Mutations in a minibinder against a bacterial DUF4920 protein

The target is a bacterial DUF4920 domain-containing protein.

Target sequence: MKYFYGLLAAALMSICVQAKVQEFGDRVDDSNLVEISTILAQPEDYLNEPVTIGGTIIGVCEKKGCWMELASDSKFEKLRIKVRDGDMVFPVSTKGRQAIAKGQLNPIHLDLSQTKHYLAMQAERKHEDFEPNSVTEALTLYQLVPSGVKILD

Starting minibinder: DESIDEIIRRLRELAAENPKESPNYNGAIVLLELAERDPDVFRRVVRAARRGDEKELAEYLSDEEIVVVMGLIKELQ

Structure prediction before any mutation:
Amino acid sequence: MKYFYGLLAAALMSICVQAKVQEFGDRVDDSNLVEISTILAQPEDYLNEPVTIGGTIIGVCEKKGCWMELASDSKFEKLRIKVRDGDMVFPVSTKGRQAIAKGQLNPIHLDLSQTKHYLAMQAERKHEDFEPNSVTEALTLYQLVPSGVKILD
Amino acid sequence: DESIDEIIRRLRELAAENPKESPNYNGAIVLLELAERDPDVFRRVVRAARRGDEKELAEYLSDEEIVVVMGLIKELQ
């Protein structure tokens, strides 16, 4: 069993030699980029057609590489790119690089109880106090479901 | 599995058309995607959600997904 990890590491090192190829899924170009801040200001305008976005990779799913987060052109905003497990696997080593992603904007509508739950989870991660009674409106959260991702040097 | 992608597409349409029910539709989408791609992870996620084990859920799901999956599982019980 423990020898299995040594063999697995060797196989993974062979795969990492291919890490210079930075395209996933369909081809993506930067001719029609929409700023993340523009999307988040009026997300309903982007729900009916694929959108192409760009940004700095600030987070990657550590376990399966099944999502990344791109920083917005506006400070403190971000947009998650979420794939089905196994469709695209984003290496953690890509944090800090630029990415271009094309895909379908997906809303996640929460009810009020779920909104309070989500905000409590966010506050716990930040080690901040959370007052559920301060929350009076339900949130809609957004993720991009990509058809293609290109990671730039 | 030949209709799972169509079911997911239809659930996305239903979620957009029915904001009041969209949390449940989004929870179902998450679970169907897991079931299609990795049945073992699907079973772990369902069990963790039934127990309210958010720490285990976070190994596979984002916070947004945890909330809708737990909400759906609660309604199905």
């Amino acid at each position: 069993m423990k020898y299995f990890y040594g063999l697995l590491a060797a196989a993974l090192m062979s795969i990492c030699v291919q890490a210079k190829v930075q395209e996933f899924g369909d081809r993506v170009d930067d001719s029609n980029l929409v700023e993340i801040s523009t999307i988040l200001a009026q997300p309903e305008d982007y729900l009916n057609e694929p959108v192409t976005i760009g940004g700095t990779i600030i987070g990657v799913c550590e376990k399966k590489g099944c999502w990344m987060e791109l920083a917005s052109d506006s400070k403190f905003e971000k947009l998650r790119i979420k794939v089905r497990d196994g469709d695209m696997v984003f290496p953690v080593s890509t944090k800090g690089r630029q990415a271009i992603a094309k895909g379908q904007l997906n809303p996640i509508h929460l009810d009020l109880s779920q909104t309070k739950h989500y905000l409590a989870m966010q506050a716990e991660r930040k080690h901040e106090d959370f007052e559920p009674n301060s929350v009076t409106e339900a949130l809609t959260l957004y993720q991009l479901v990509p058809s293609g991702v290109k990671i730039l040097d | 599995d030949e209709s799972i992608d169509e079911i997911i597409r239809r659930l996305r349409e239903l979620a957009a058309e029915n904001p009041k029910e969209s949390p449940n539709y989004n929870g179902a989408i998450v679970l169907l995607e897991l079931a299609e791609r990795d049945p073992d992870v699907f079973r772990r996620v369902v069990r963790a959600a039934r127990r309210g084990d958010e720490k285990e859920l976070a190994e596979y799901l984002s916070d947004e997904e945890i909330v809708v999956v737990m909400g759906l599982i609660k309604e199905l019980q």

All structures and outcomes described here are computed predictions, and none has been measured by experiment.

The first trial makes Leu72Ile in binder helix 5, where the leucine has no lasting contact with the target. The variant ranks about level with the starting design, which remains the incumbent, the best design so far. Isoleucine finds no partner either, which probably explains the indifference.

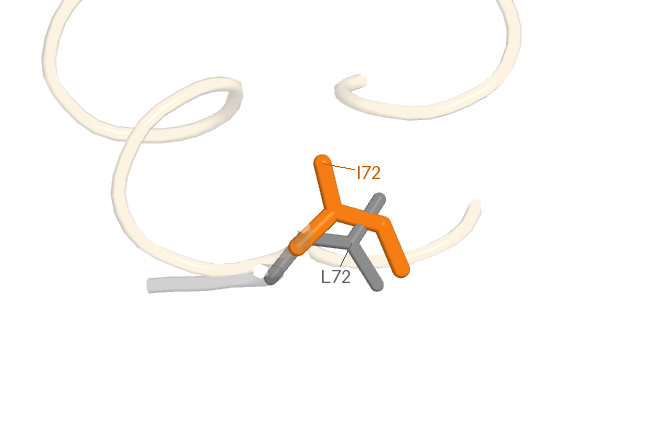
Leu72Ile, with the old side chain gray and the new one orange; target residues, blue in close-ups, are too distant to appear here. In every panel, a dashed line is a polar contact in that particular model; some don't hold up in repeat predictions, and the text doesn't count them.

The second trial combines Glu21Ser, at a loop position with no steady partner, and Glu59Asp in helix 4, where the glutamate forms a salt bridge with target Lys63. The predicted effect is positive, and both mutations are kept. Asp59 rests against Lys63 without the bridge, Ser21 remains free, and binder Ser62 gains a hydrogen bond to target Arg80. A small repositioning may be responsible, but neither mutation can be credited alone.

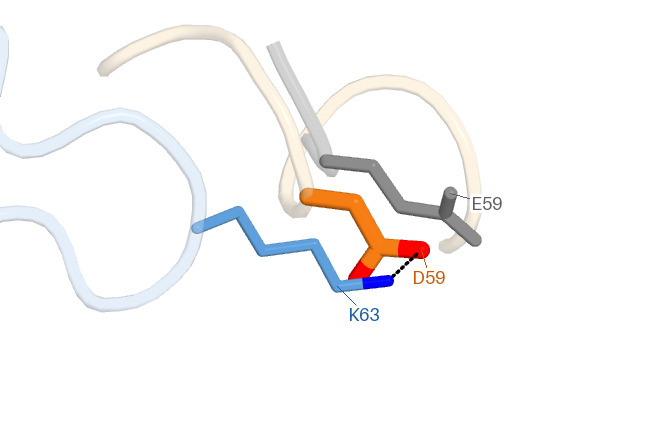
Glu59Asp beside target Lys63.

Glu65Arg reverses the charge of a helix 5 residue that pairs with target Lys82. The rank hardly changes, and the incumbent stays. Arginine still lies against the lysine, now between like charges, while binder Ser21 gains a backbone hydrogen bond with target His109. Either the salt bridge contributes little or such adjustments offset its loss.

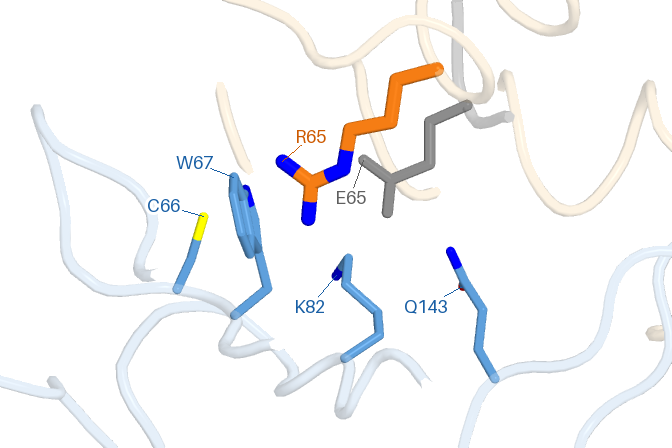
Glu65Arg with target Cys66, Trp67, Lys82 and Gln143.

Val68Leu enlarges a helix 5 side chain that only grazes target Ile108, Leu110 and Gln114. The predicted effect is neutral, and the mutation is set aside. Leucine packs against Ile108 and Leu110, but binder Pro23, Asn26 and Glu33 lose some packing, possibly cancelling the gain.

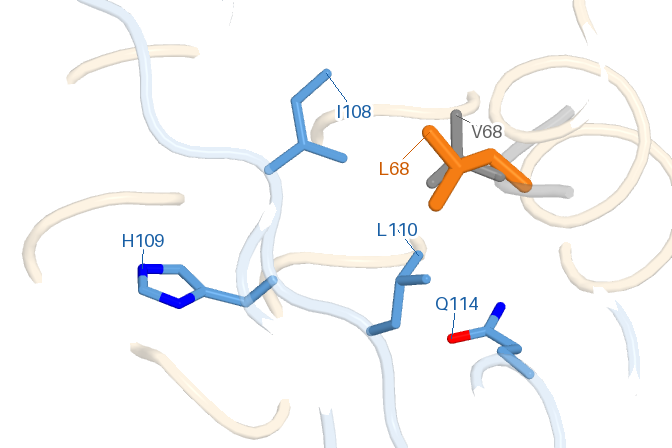
Val68Leu with target Ile108, His109, Leu110 and Gln114.

Val67Gln alters the neighboring valine, which nestles against Gln114, His117 and Tyr118 on a target helix. The variant ranks far worse and is discarded. It cannot be placed reliably on the target, so its contacts are unknown. A longer, polar side chain probably fits badly here, since burying an amide is costly unless it finds hydrogen-bond partners.

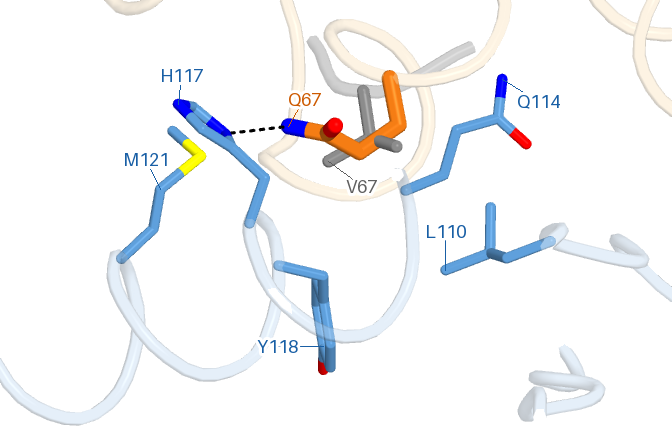
Val67Gln with target Leu110, Gln114, His117, Tyr118 and Met121.

Asp59Lys puts a positive charge in helix 4, where the aspartate leans on target Lys63. It scores about level with the incumbent and is not adopted. The new lysine only brushes Lys63, suggesting that neither charge nor packing matters much at this position.

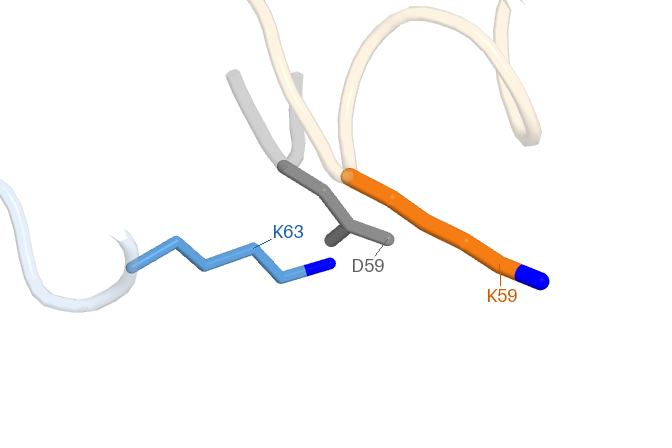
Asp59Lys beside target Lys63.

The seventh trial joins Asp5Glu, at a helix 1 position now without steady contact, to Glu64Asp in helix 5. Binder Glu64 forms a salt bridge with target Arg80 and touches target Tyr118 and Leu141. The rank is essentially unchanged, and neither is kept. Glu5 pairs with target Arg84, while Asp64 retains Arg80 and Tyr118 and exchanges Leu141 for a hydrogen bond to target Gln143. Preserving the charge may be what makes the shortening tolerable.

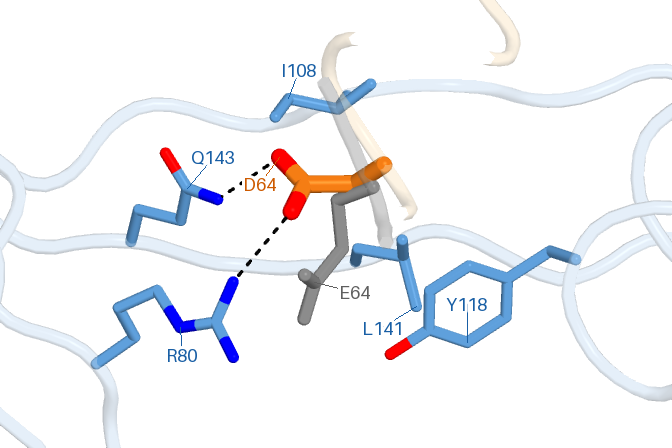
Glu64Asp with target Arg80, Ile108, Tyr118, Leu141 and Gln143.

Glu54Ser shortens a helix 4 residue that lies against target His117 and hydrogen-bonds to it. The mutation is predicted to destabilize the complex and is dropped. Serine scarcely reaches the histidine. Hydrogen bonds rearrange around binder Ser62, Glu64 and Glu65, but apparently do not make up for the lost contact.

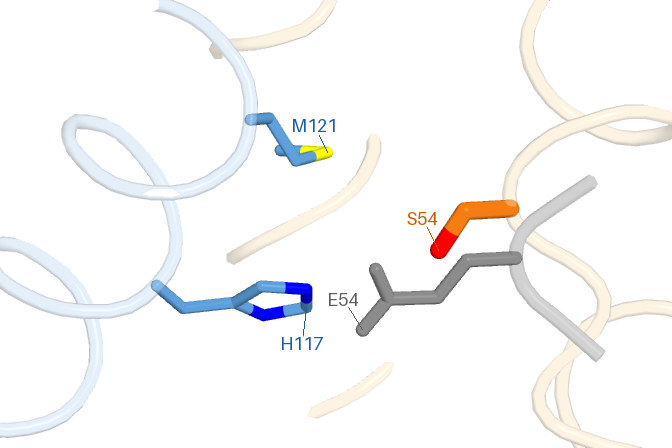
Glu54Ser with target His117 and Met121.

Arg37His changes a helix 2 residue that touches Asp85 and Gly86 of the target and hydrogen-bonds to the Asp85 backbone. This variant scores above the incumbent and replaces it. Histidine keeps only the Gly86 contact, while binder Ser21 gains a backbone-to-backbone hydrogen bond with target His109. The local contacts do not explain the improvement, though a shorter side chain may let the binder settle differently.

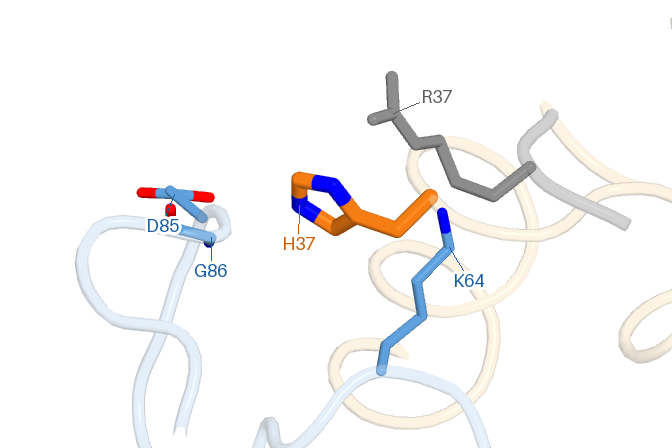
Arg37His near target Lys64, Asp85 and Gly86, with the old binder laid onto the new pose.

The tenth trial pairs Tyr25Asp in helix 2 with Asp63Leu in helix 5. The tyrosine skims target Arg84. The aspartate lies against target Tyr118 and Met121, with a hydrogen bond to Gln122 and a salt bridge to Arg125 on the same target helix. The predicted effect is strongly negative, and both are rejected. No dependable binding arrangement emerges. Leucine cannot make the aspartate's polar interactions, a plausible cause, but Tyr25Asp may also contribute.

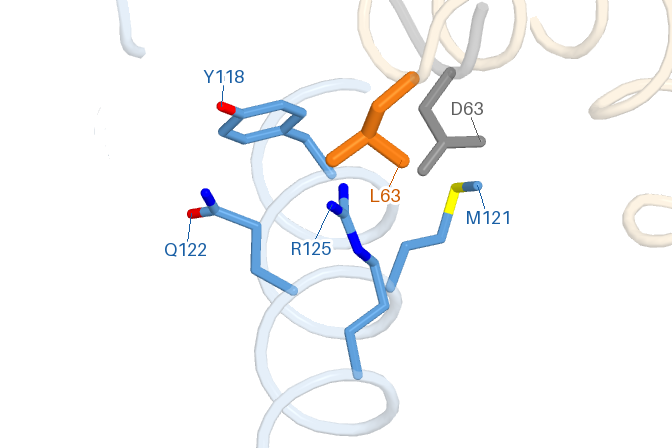
Asp63Leu with target Tyr118, Met121, Gln122 and Arg125.

Glu36Lys and Glu54Leu are tried together. Binder Glu36, in helix 2, has no steady partner at this stage, whereas Glu54 hydrogen-bonds to target His117. The pair scores far below the incumbent and is dropped. The model is too uncertain to give contacts. Losing the His117 bond would fit the result of Glu54Ser, although the added positive charge could share the blame.

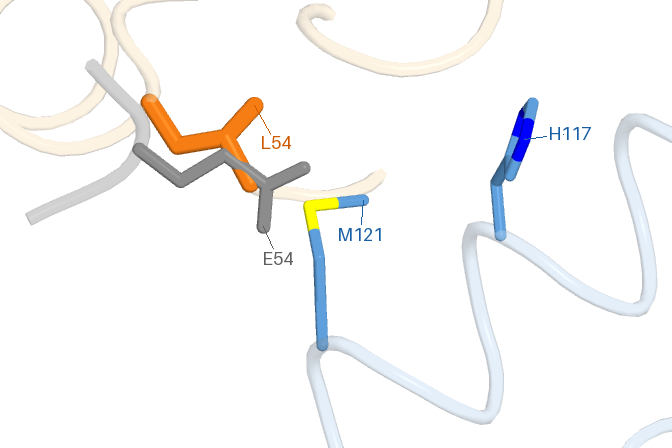
Glu54Leu with target His117 and Met121.

The twelfth trial makes Ile29Trp, at a helix 2 position lightly touching target Arg84, and Lys55His, at a helix 4 position without lasting contact. The predicted effect is negligible, and the incumbent stands. Tryptophan makes no steady contact and histidine merely grazes target Glu124, so both seem to lie outside the working interface.

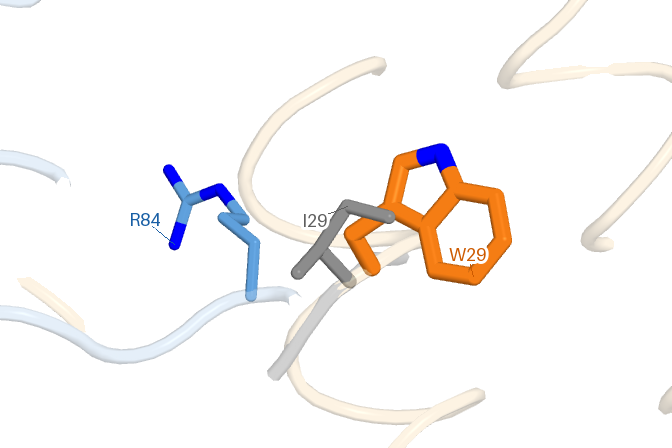
Ile29Trp near target Arg84.

Val68Phe places an aromatic ring in helix 5, where valine only just reaches target Ile108 and Leu110. The mutation is predicted to stabilize the complex greatly, and the variant becomes the incumbent. Phenylalanine packs against Ile108 and Leu141 on the target's strands, as binder Glu64 gives up Leu141 and presses against target Arg80. Binder Pro23 also meets Ile108, and binder Lys20 gains a backbone hydrogen bond to target Asn106. The ring probably fills a hydrophobic gap that leucine, which did not pack against Leu141, left partly open.

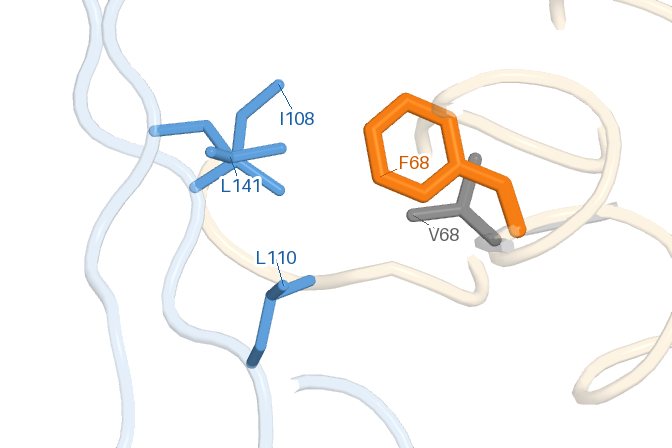
Val68Phe with target Ile108, Leu110 and Leu141.

Asn26Gln lengthens a helix 2 amide that hydrogen-bonds to target Arg84 and touches target Ile108. It ranks worse and is not kept. Glutamine retains the packing but loses the hydrogen bond, presumably because the extra methylene moves the amide out of position.

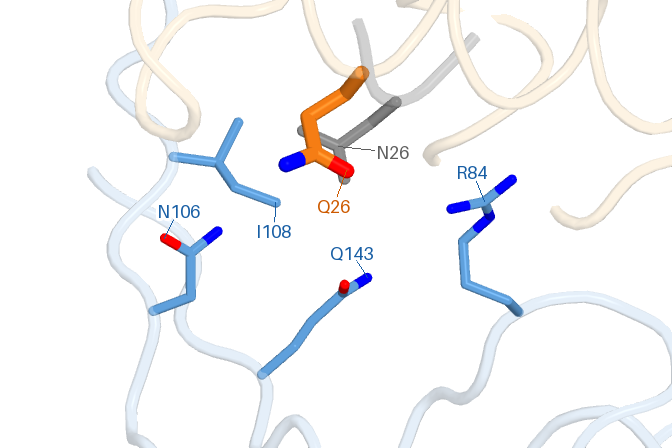
Asn26Gln with target Arg84, Asn106, Ile108 and Gln143.

Glu75Ala removes a helix 5 charge that has no steady target partner. The variant ranks alongside the incumbent, which is retained. Alanine likewise makes no contact, as expected for a position away from the interface.

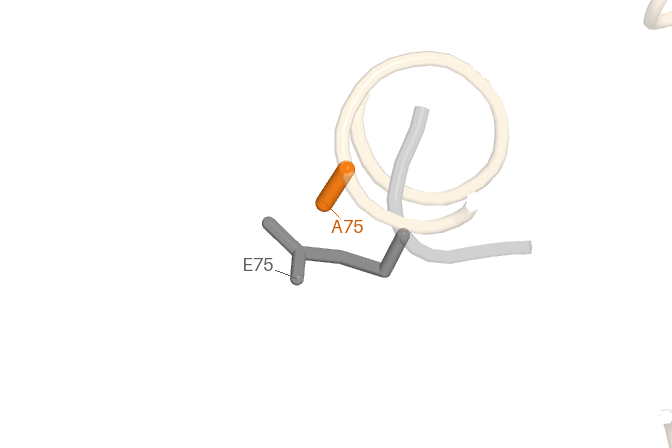
Glu75Ala, with no target residue near enough to be drawn.

Ile66Val trims one carbon from a helix 5 side chain resting on target Met121. The predicted effect is negative, so isoleucine stays. Valine still touches Met121, and the contacts alone do not explain the decline; looser packing is a possibility.

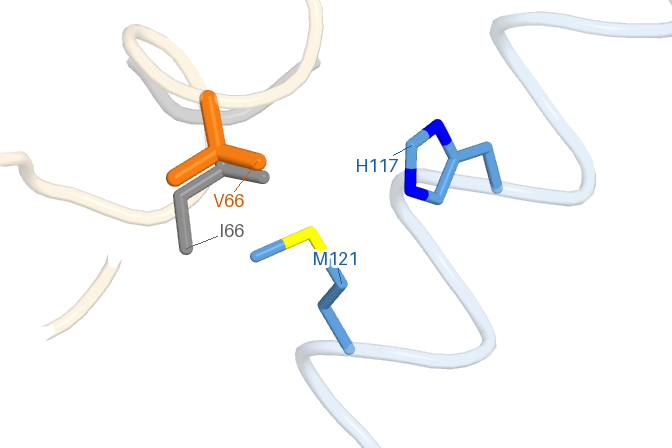
Ile66Val with target His117 and Met121.

The best design overall carries Glu21Ser, Arg37His, Glu59Asp and Val68Phe. It ranks far better than the starting design, and its interface is predicted with confidence.

Final sequence: DESIDEIIRRLRELAAENPKSSPNYNGAIVLLELAEHDPDVFRRVVRAARRGDEKELADYLSDEEIVFVMGLIKELQ

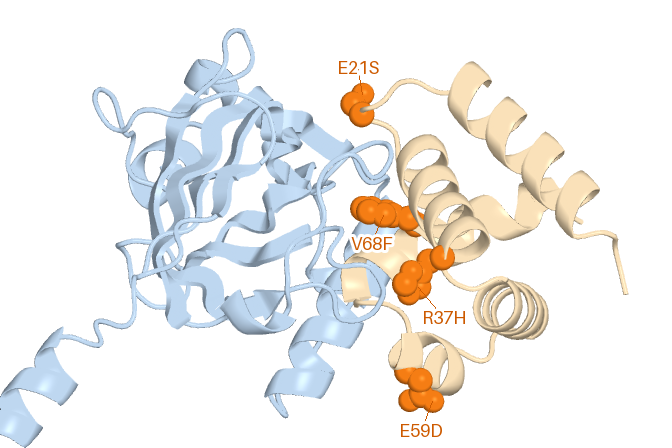
The final complex, with the target pale blue, the binder pale orange and side chains that differ from the start as orange spheres.

The predictions favor a binder whose helix 5 fits nonpolar side chains closely to the target: an aromatic ring at position 68 against target Ile108 and Leu141, a compact valine at 67 against the target helix, and isoleucine in preference to valine at 66 against target Met121.

Around this core they favor polar groups of suitable reach, with binder Glu54 bonding to target His117 and binder Asn26 to target Arg84. Acids at binder positions 63 and 64 pair with target Arg125 and Arg80, though neither is tested alone. Histidine is preferred to arginine at binder position 37, and Ser21 and Asp59 are favored as a pair, with the serine backbone meeting target His109 in the final model.

The predictions argue against a long polar residue at binder position 67, shortening 54 or 66, lengthening 26, and probably removing the acid at 63. The other changes tried, at binder positions 5, 29, 55, 65, 72 and 75, and the charge reversal at 59, offer little either way.